An aspartate in a loop of the target lay at the heart of this site, approached by a tyrosine, a lysine, a methionine and arginines from the starting minibinder. The target was a bacterial DUF6630 domain-containing protein. All structures and changes in binding described here were computational predictions, and none was checked by experiment.

Target sequence: MESPDNSPIYKIAAEISNADAKLLSEISECLLHTSNYFHNHLENYENRGMEEERDIDEIRWIGMVDSLIEHGYVCECDYKEELDEVLSCIKVLKGVRNENLPLEPDWFDEEDEITDWCETIDQNWQPQDMCIAAIDIGSDSYVMFACRRDSFKTLCEYAEEAGYRIDLACNM

Starting binder: GLTEEQEELLEEMEEEAEEVGYEDLSAKEQKAFKLYWAERIGLPLAHIRRQMYFIRERLRRRR

Structure prediction before any mutation:
Amino acid sequence: MESPDNSPIYKIAAEISNADAKLLSEISECLLHTSNYFHNHLENYENRGMEEERDIDEIRWIGMVDSLIEHGYVCECDYKEELDEVLSCIKVLKGVRNENLPLEPDWFDEEDEITDWCETIDQNWQPQDMCIAAIDIGSDSYVMFACRRDSFKTLCEYAEEAGYRIDLACNM
Amino acid sequence: GLTEEQEELLEEMEEEAEEVGYEDLSAKEQKAFKLYWAERIGLPLAHIRRQMYFIRERLRRRR
């Protein structure tokens, strides 16, 4: 492995977390010592059905996502989750709280779908230059984070470089 | 790994998902489907979510 800070995975984690040192230390371990990281976090991987050390790239991608979830930068909601649960998931994100982003229940029609709700969030966060983005992990769920609009295109490019996908949550 | 019984039950889950048209089920029905099978197989919901992603991808490609 080359230096971990050259990895698109490291760069994604750094952008999402505003360079959180504890998180990036975990990401470095995942990238530099992937086998050790996998075995030290085996329960997390087993819970996702990844019980064998087969795909290094997937182990690193999922490791980044699980670390981001643990540190409060990313949340995971069921693909067909209800409005109040989705808003609760998003409301507690560090990216939302640290930027003091508004999130009002009366913006939404609970009869809509999560893609509609996320599009509404994007519209209402325009003044703060923020949107709600998602990470594709090959799961029947939305894995979401608060994203600076001026970083969005770069994050999508890093994900593509890693062989994966980041997009607006409403486009997932 | 998975036991032989769990592998057989995962195959049954996929067969049922195809038969019922999982992607066309309501939101409540899709959640109930995943919760039912997670309990029946004895696997975490995150594992079932991963399986349902691949099942949906397979069903889309066959159309």

That aspartate, Asp140, belonged to an acidic surface that included the target's Glu76 and Asp78 on a strand and Glu81 and Glu82 in a loop. The binder faced it mainly with helices 2 and 3. Each mutant was built on the current lead, initially the starting binder, and compared with it.

R49Y was predicted to be strongly beneficial. In binder helix 3, Arg49 had formed a salt bridge with the target's Asp78 and a backbone-to-backbone hydrogen bond with Asp140. Tyr49 gave up the salt bridge but kept the backbone bond, lay against the target's Glu76, Asp78, Asp140 and Ser141, and hydrogen-bonded to the Asp78 backbone. A broad ring with a polar tip apparently suited this spot better than a flexible positive chain. The mutant became the current lead.

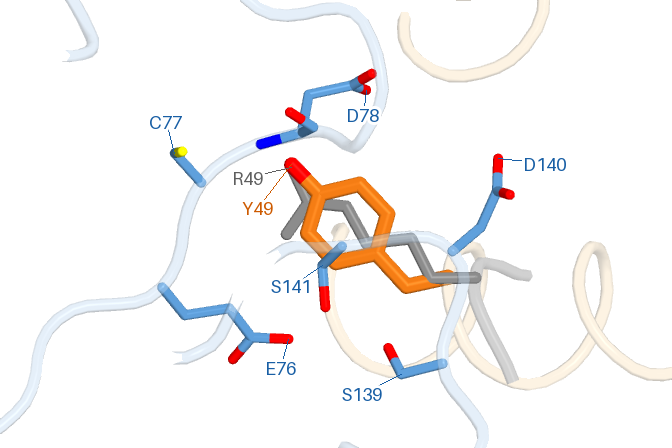
R49Y near the target's Glu76, Asp78, Asp140 and Ser141, with the old side chain gray, the new one orange and target residues blue. Throughout, dashed lines are the polar contacts of just the one model drawn; the text counts only contacts that most of the models share.

L2F+A27R+R50E was predicted to be very harmful, and no reliable binding arrangement emerged. The binder's Leu2, in the opening loop, had only grazed the target's Glu51, while Ala27 in helix 2 had rested on Lys80 and Arg50 in helix 3 had paired with Glu58. Arginine beside a lysine and glutamate beside a glutamate could both have caused repulsion, but neither was tested alone.

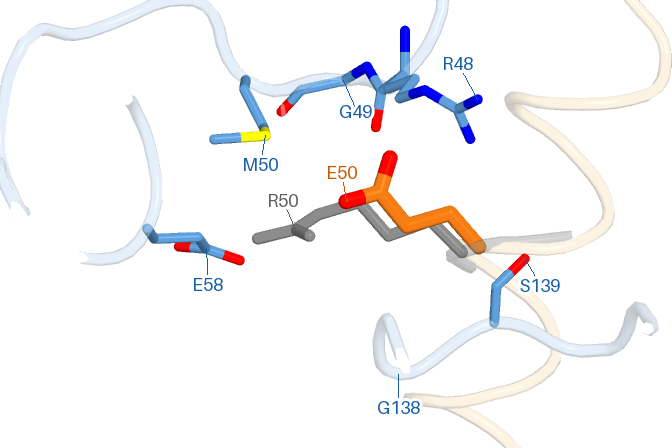
R50E overlaid on the earlier pose, near the target's Met50 and Glu58.

For K31R+A46K, the predicted effect was positive. Lys31 in binder helix 2 had touched the target's Asp78 and formed a salt bridge with Glu81. Arg31 extended this to a salt bridge with Glu82 and a hydrogen bond to the Lys80 backbone, as its wide guanidinium group can serve several acceptors at once. In helix 3, Lys46 reached the target's Glu76 for a salt bridge that alanine could not make, despite sitting near the positive Arg48. Either mutation might have supplied the gain, and both entered the current lead.

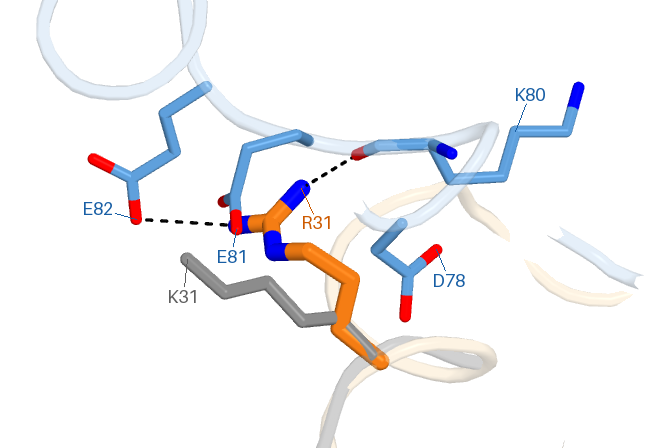
K31R beside the target's Asp78, Lys80, Glu81 and Glu82.

A27R+R31H+Y53W was predicted to destabilize the complex severely, leaving its geometry uncertain. Binder position 27 again brought positive charge toward the target's Lys80, and the shorter, mostly uncharged His31 probably could not replace arginine along the acidic loop. Tyr53 in helix 3 had covered the target's Gly138 and Ser139, but the effect of enlarging it could not be separated from the other mutations.

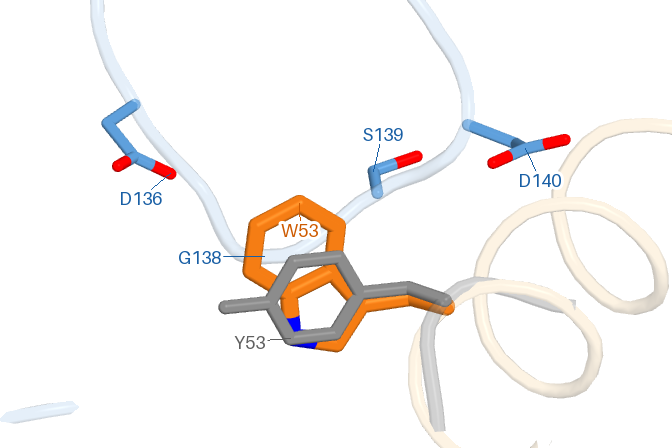
Y53W superimposed on the earlier pose, by the target's Gly138, Ser139 and Asp140.

K34R+Y49E was predicted to be highly deleterious, with no dependable model of the complex. Lys34 in binder helix 2 had bridged the target's Asp78 and Asp140, and Tyr49 had lain against the same pair. Arginine preserved the charge at 34, so the likelier problem was Glu49, which removed the ring and put an acid among acids.

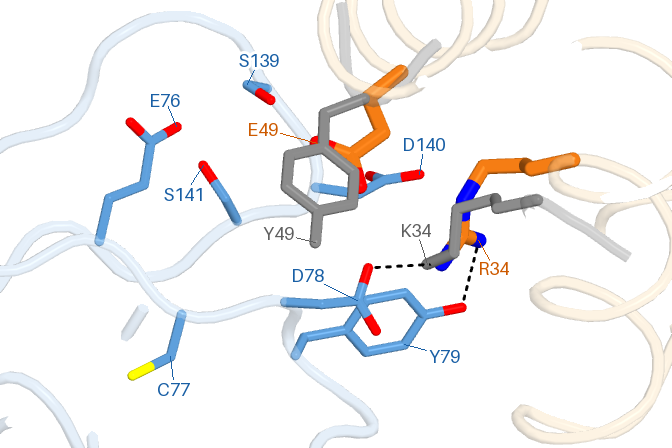
Y49E and K34R around the target's Asp78, Asp140 and Ser141.

The predicted effect of R31K+K46G+H47F was strongly negative. The binder's Lys31 still paired with the target's Glu81 but lost Glu82 and the Lys80 backbone. Gly46 made a backbone hydrogen bond with the target's Asn47 while surrendering the Glu76 salt bridge. In helix 3, Phe47 kept histidine's backbone bond to Asn47 but no longer leaned on the target's Arg48. New hydrogen bonds elsewhere, including from the binder's Glu23 and Leu25 backbones to Lys80, evidently did not compensate.

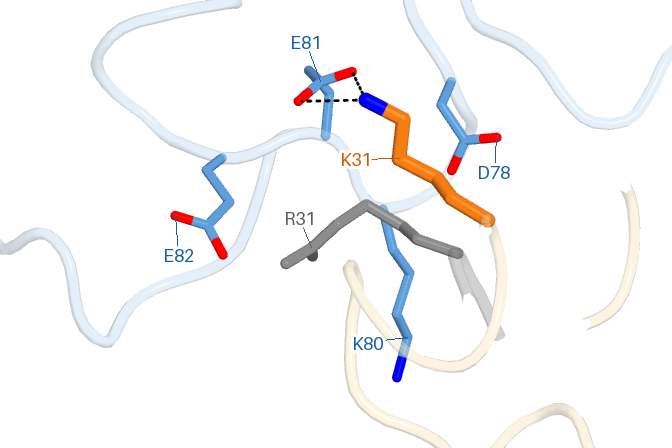
R31K facing the target's Asp78, Lys80, Glu81 and Glu82.

W37F+L45I+Y53W was predicted to be helpful. Binder positions 37 in helix 2 and 45 in helix 3 made no persistent contact with the target before or after. Trp53 covered the target's Gly138 and Ser139 as tyrosine had, and a hydrogen bond from the binder's Gln30 to Tyr79 disappeared. These contacts did not explain the gain, although a larger ring over the exposed glycine backbone or better packing within the binder might have contributed. All three mutations joined the current lead, which also suggested that Trp53 had not by itself caused the earlier setback.

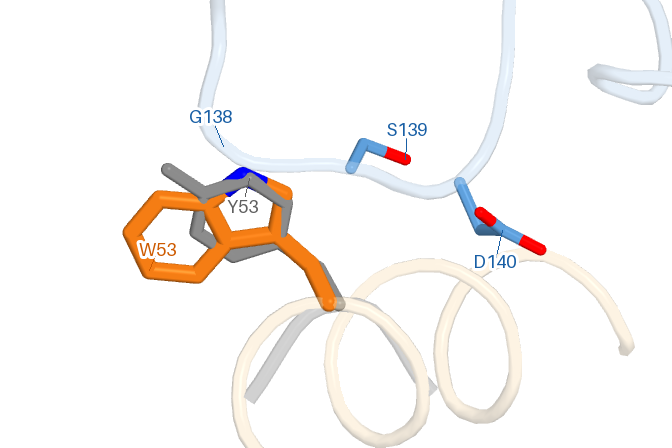
Y53W next to the target's Gly138, Ser139 and Asp140.

R56H was predicted to be harmful. Arg56 in binder helix 3 had lain against the target's Tyr79 and formed a salt bridge with Asp140, whereas histidine only brushed Asp140. This position seemed to need arginine's reach and charge.

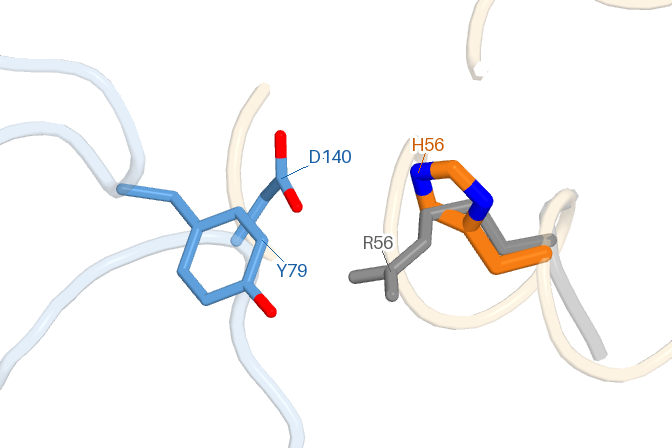
R56H with the target's Tyr79 and Asp140.

R31F was predicted to destabilize the complex greatly. The binder's Phe31 still touched the target's Asp78 and Glu81, but the Glu82 salt bridge and the hydrogen bond to the Lys80 backbone were gone. Because this mutation came alone, it gave direct evidence that nonpolar bulk was a poor substitute for arginine at the acidic loop.

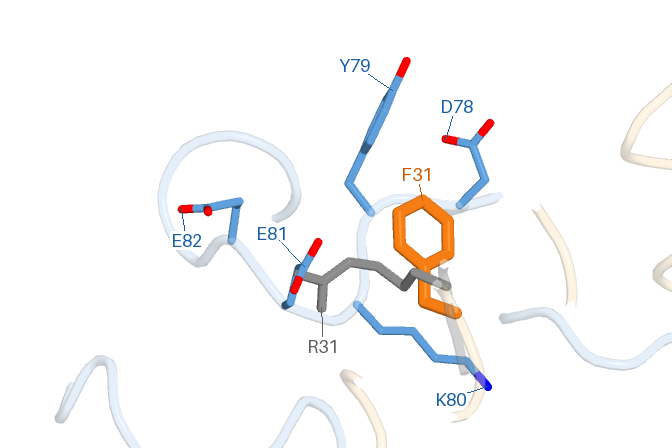
R31F among the target's Asp78, Lys80, Glu81 and Glu82.

Q30F+R50W was predicted to be very deleterious, and the binder could not be placed with confidence. Gln30 in binder helix 2 had rested against the target's Lys80, and Arg50 had lain along Met50 while pairing with Glu58. Losing that charge pair or crowding the interface with rigid rings could each have been responsible.

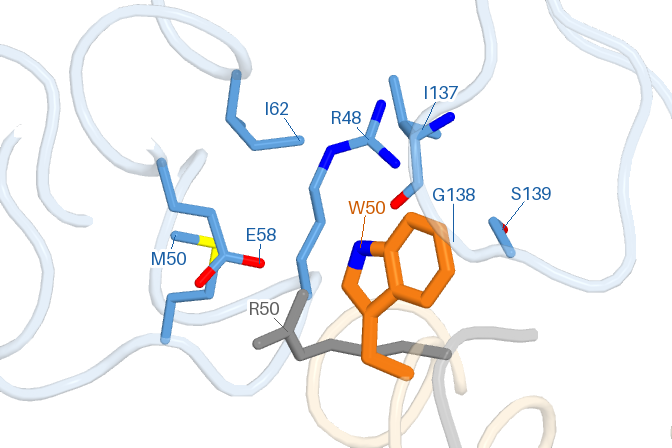
R50W laid over the earlier pose, near the target's Arg48, Met50 and Glu58.

Y22L+K46G had a large negative predicted effect and yielded no trustworthy complex. Leucine lacked the hydroxyl with which Tyr22, in a binder loop, could hydrogen-bond to the target's Asp140. Glycine removed the Lys46 side chain that paired with the target's Glu76, and may also have loosened helix 3. Their shares of the loss remained unknown.

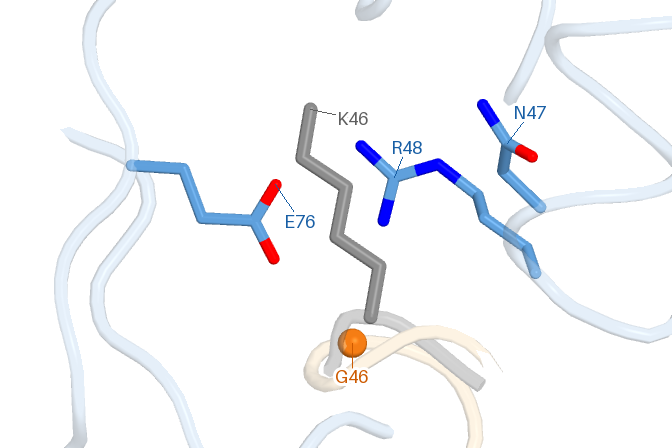
K46G overlaid on the earlier pose, beside the target's Asn47, Arg48 and Glu76.

K34R+H47F+W53R was predicted to be severely harmful, again without a well-defined binding mode. The mutations altered the binder's lysine between the target's Asp78 and Asp140, its histidine against Arg48 and Gly49, and its ring over Gly138 and Ser139. Phe47 had already been compatible with a docked complex, so losing the flat Trp53 was a plausible cause, though an unproven one.

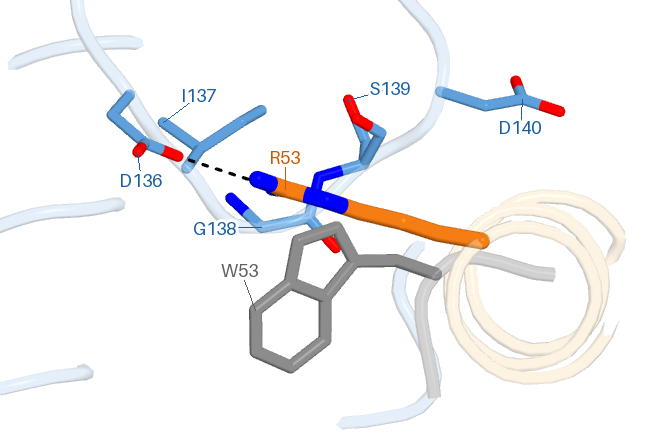
W53R by the target's Gly138, Ser139 and Asp140.

H47N was predicted to be neutral. The binder's new asparagine retained the backbone hydrogen bond to the target's Asn47 and the contact with Arg48, losing only Gly49. A main-chain bond does not require a particular side chain, which probably explained the tolerance. The current lead kept histidine.

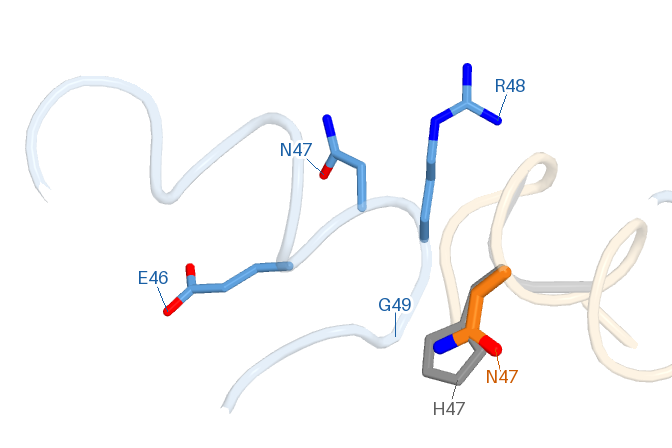
H47N alongside the target's Asn47, Arg48 and Gly49.

Q30E+K34R+R50K was predicted to be deleterious. The binder's Glu30 stayed against the target's Lys80 but brought negative charge near Asp140. Arg34 paired with Asp78 and no longer with Asp140, and Lys50 left Glu58 to hydrogen-bond with the backbone of the target's Ile137 and Gly138. The binder's Met52 also lost touch with Asp140. Although Arg31 regained a salt bridge with Glu81, the combined mutations appeared to leave Asp140 less well supported. Even swaps that preserved charge came with a change of partners.

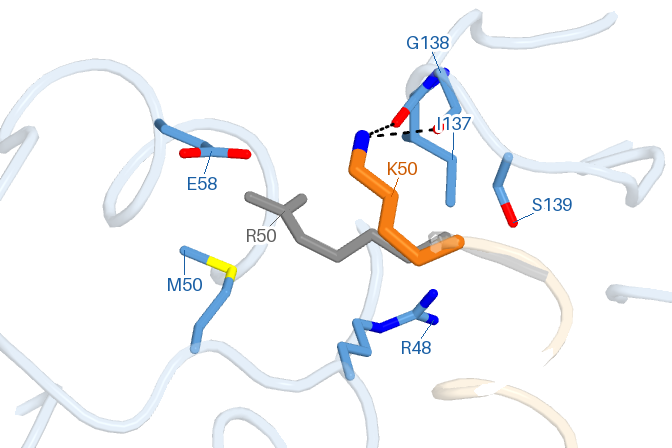
R50K near the target's Met50, Glu58, Ile137 and Gly138.

G1N was predicted to be harmless but brought no gain. At the binder's amino terminus, both residues hydrogen-bonded through their backbone to the target's Glu51, so the added side chain seemed to have little to do. Glycine stayed.

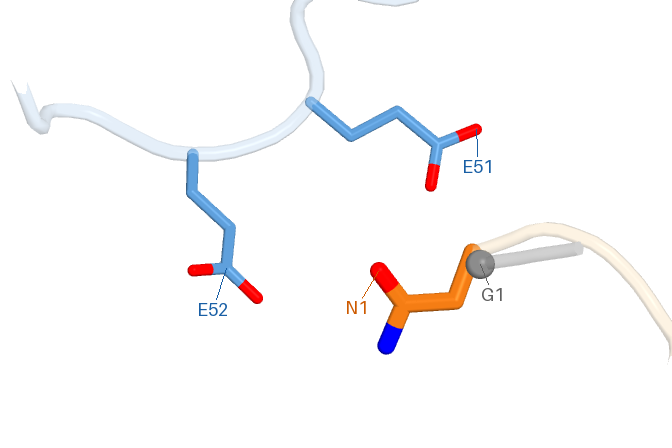
G1N close to the target's Glu51 and Glu52.

Y49L was predicted to be strongly destabilizing for the complex. The binder's Leu49 kept the backbone bond to the target's Asp140 and still touched Asp78, but missed Ser141. Elsewhere, the binder's Arg31 lost Asp78 and the Lys80 backbone, and Lys46 lost its Glu76 salt bridge. Tyrosine therefore seemed to help seat its neighbors in a way that a smaller hydrophobic residue could not.

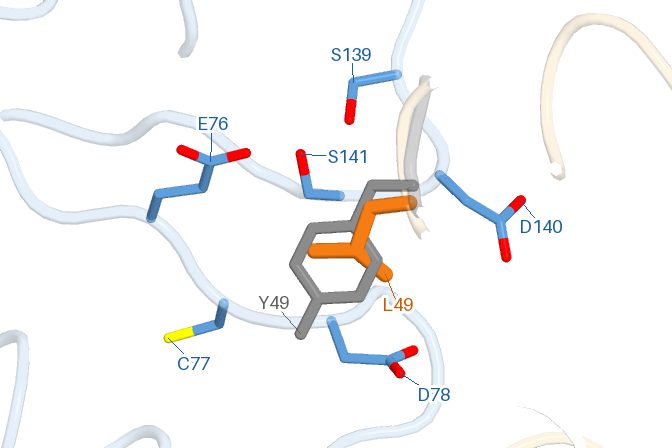
Y49L against the target's Asp78, Asp140 and Ser141.

The predicted effect of R31D was sharply negative, and no credible docked structure was obtained. A short acid replaced the binder arginine that had spanned the target's Asp78, Lys80, Glu81 and Glu82. Repulsion from the carboxylates was the likely reason, together with the loss of arginine's hydrogen-bond donors.

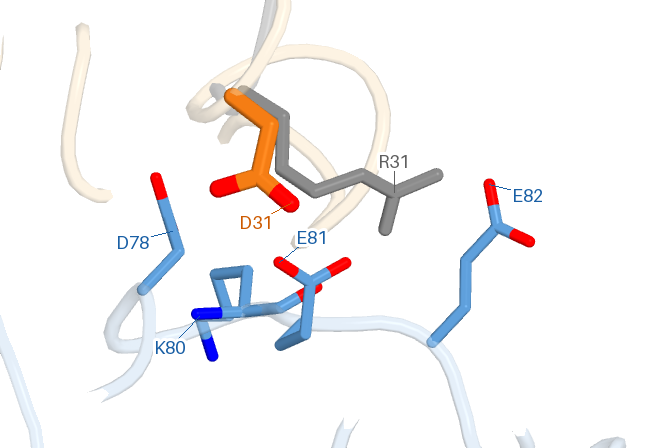
R31D superimposed on the earlier pose, facing the target's Asp78, Glu81 and Glu82.

The best design overall carried K31R+W37F+L45I+A46K+R49Y+Y53W. It had a confidently modelled interface and was predicted to bind far better than the starting binder.

Final binder: GLTEEQEELLEEMEEEAEEVGYEDLSAKEQRAFKLYFAERIGLPIKHIYRQMWFIRERLRRRR

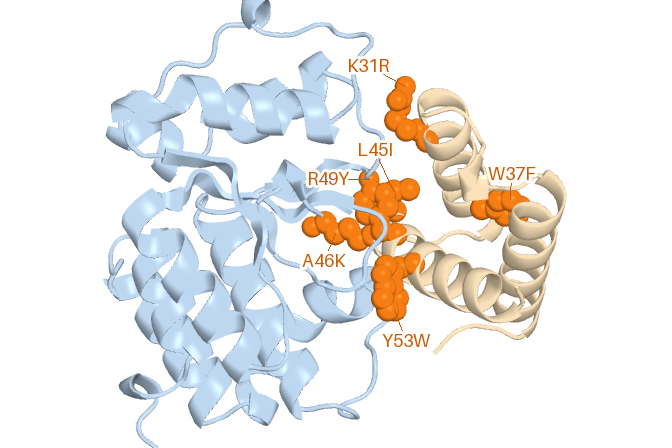
The whole final complex, with the target pale blue, the binder pale orange and side chains that differ from the start as orange spheres.

The predictions favored a binder that met this acidic surface with well-placed positive side chains and broad rings. Single mutations gave the firmest evidence: binder position 49 preferred tyrosine to arginine or leucine against the target's Asp78, Asp140 and Ser141, position 31 preferred arginine along the loop from Lys80 to Glu82, and position 56 preferred arginine to histidine beside Asp140. Combined mutations supported, less directly, keeping the binder's Lys34 between Asp78 and Asp140, Tyr22 at Asp140, Lys46 at Glu76, Arg50 at Glu58, and Trp53 over Gly138 and Ser139. Binder positions 1 and 47, which hydrogen-bonded through their backbones, tolerated asparagine.

The predictions argued against acids facing the target's carboxylates and against purely nonpolar replacements at binder positions 31 and 49. More tentatively, they disfavored arginine at 27 beside the target's Lys80 and glycine at 46. Positive charge helped only where the side chain's shape and reach also fitted the site.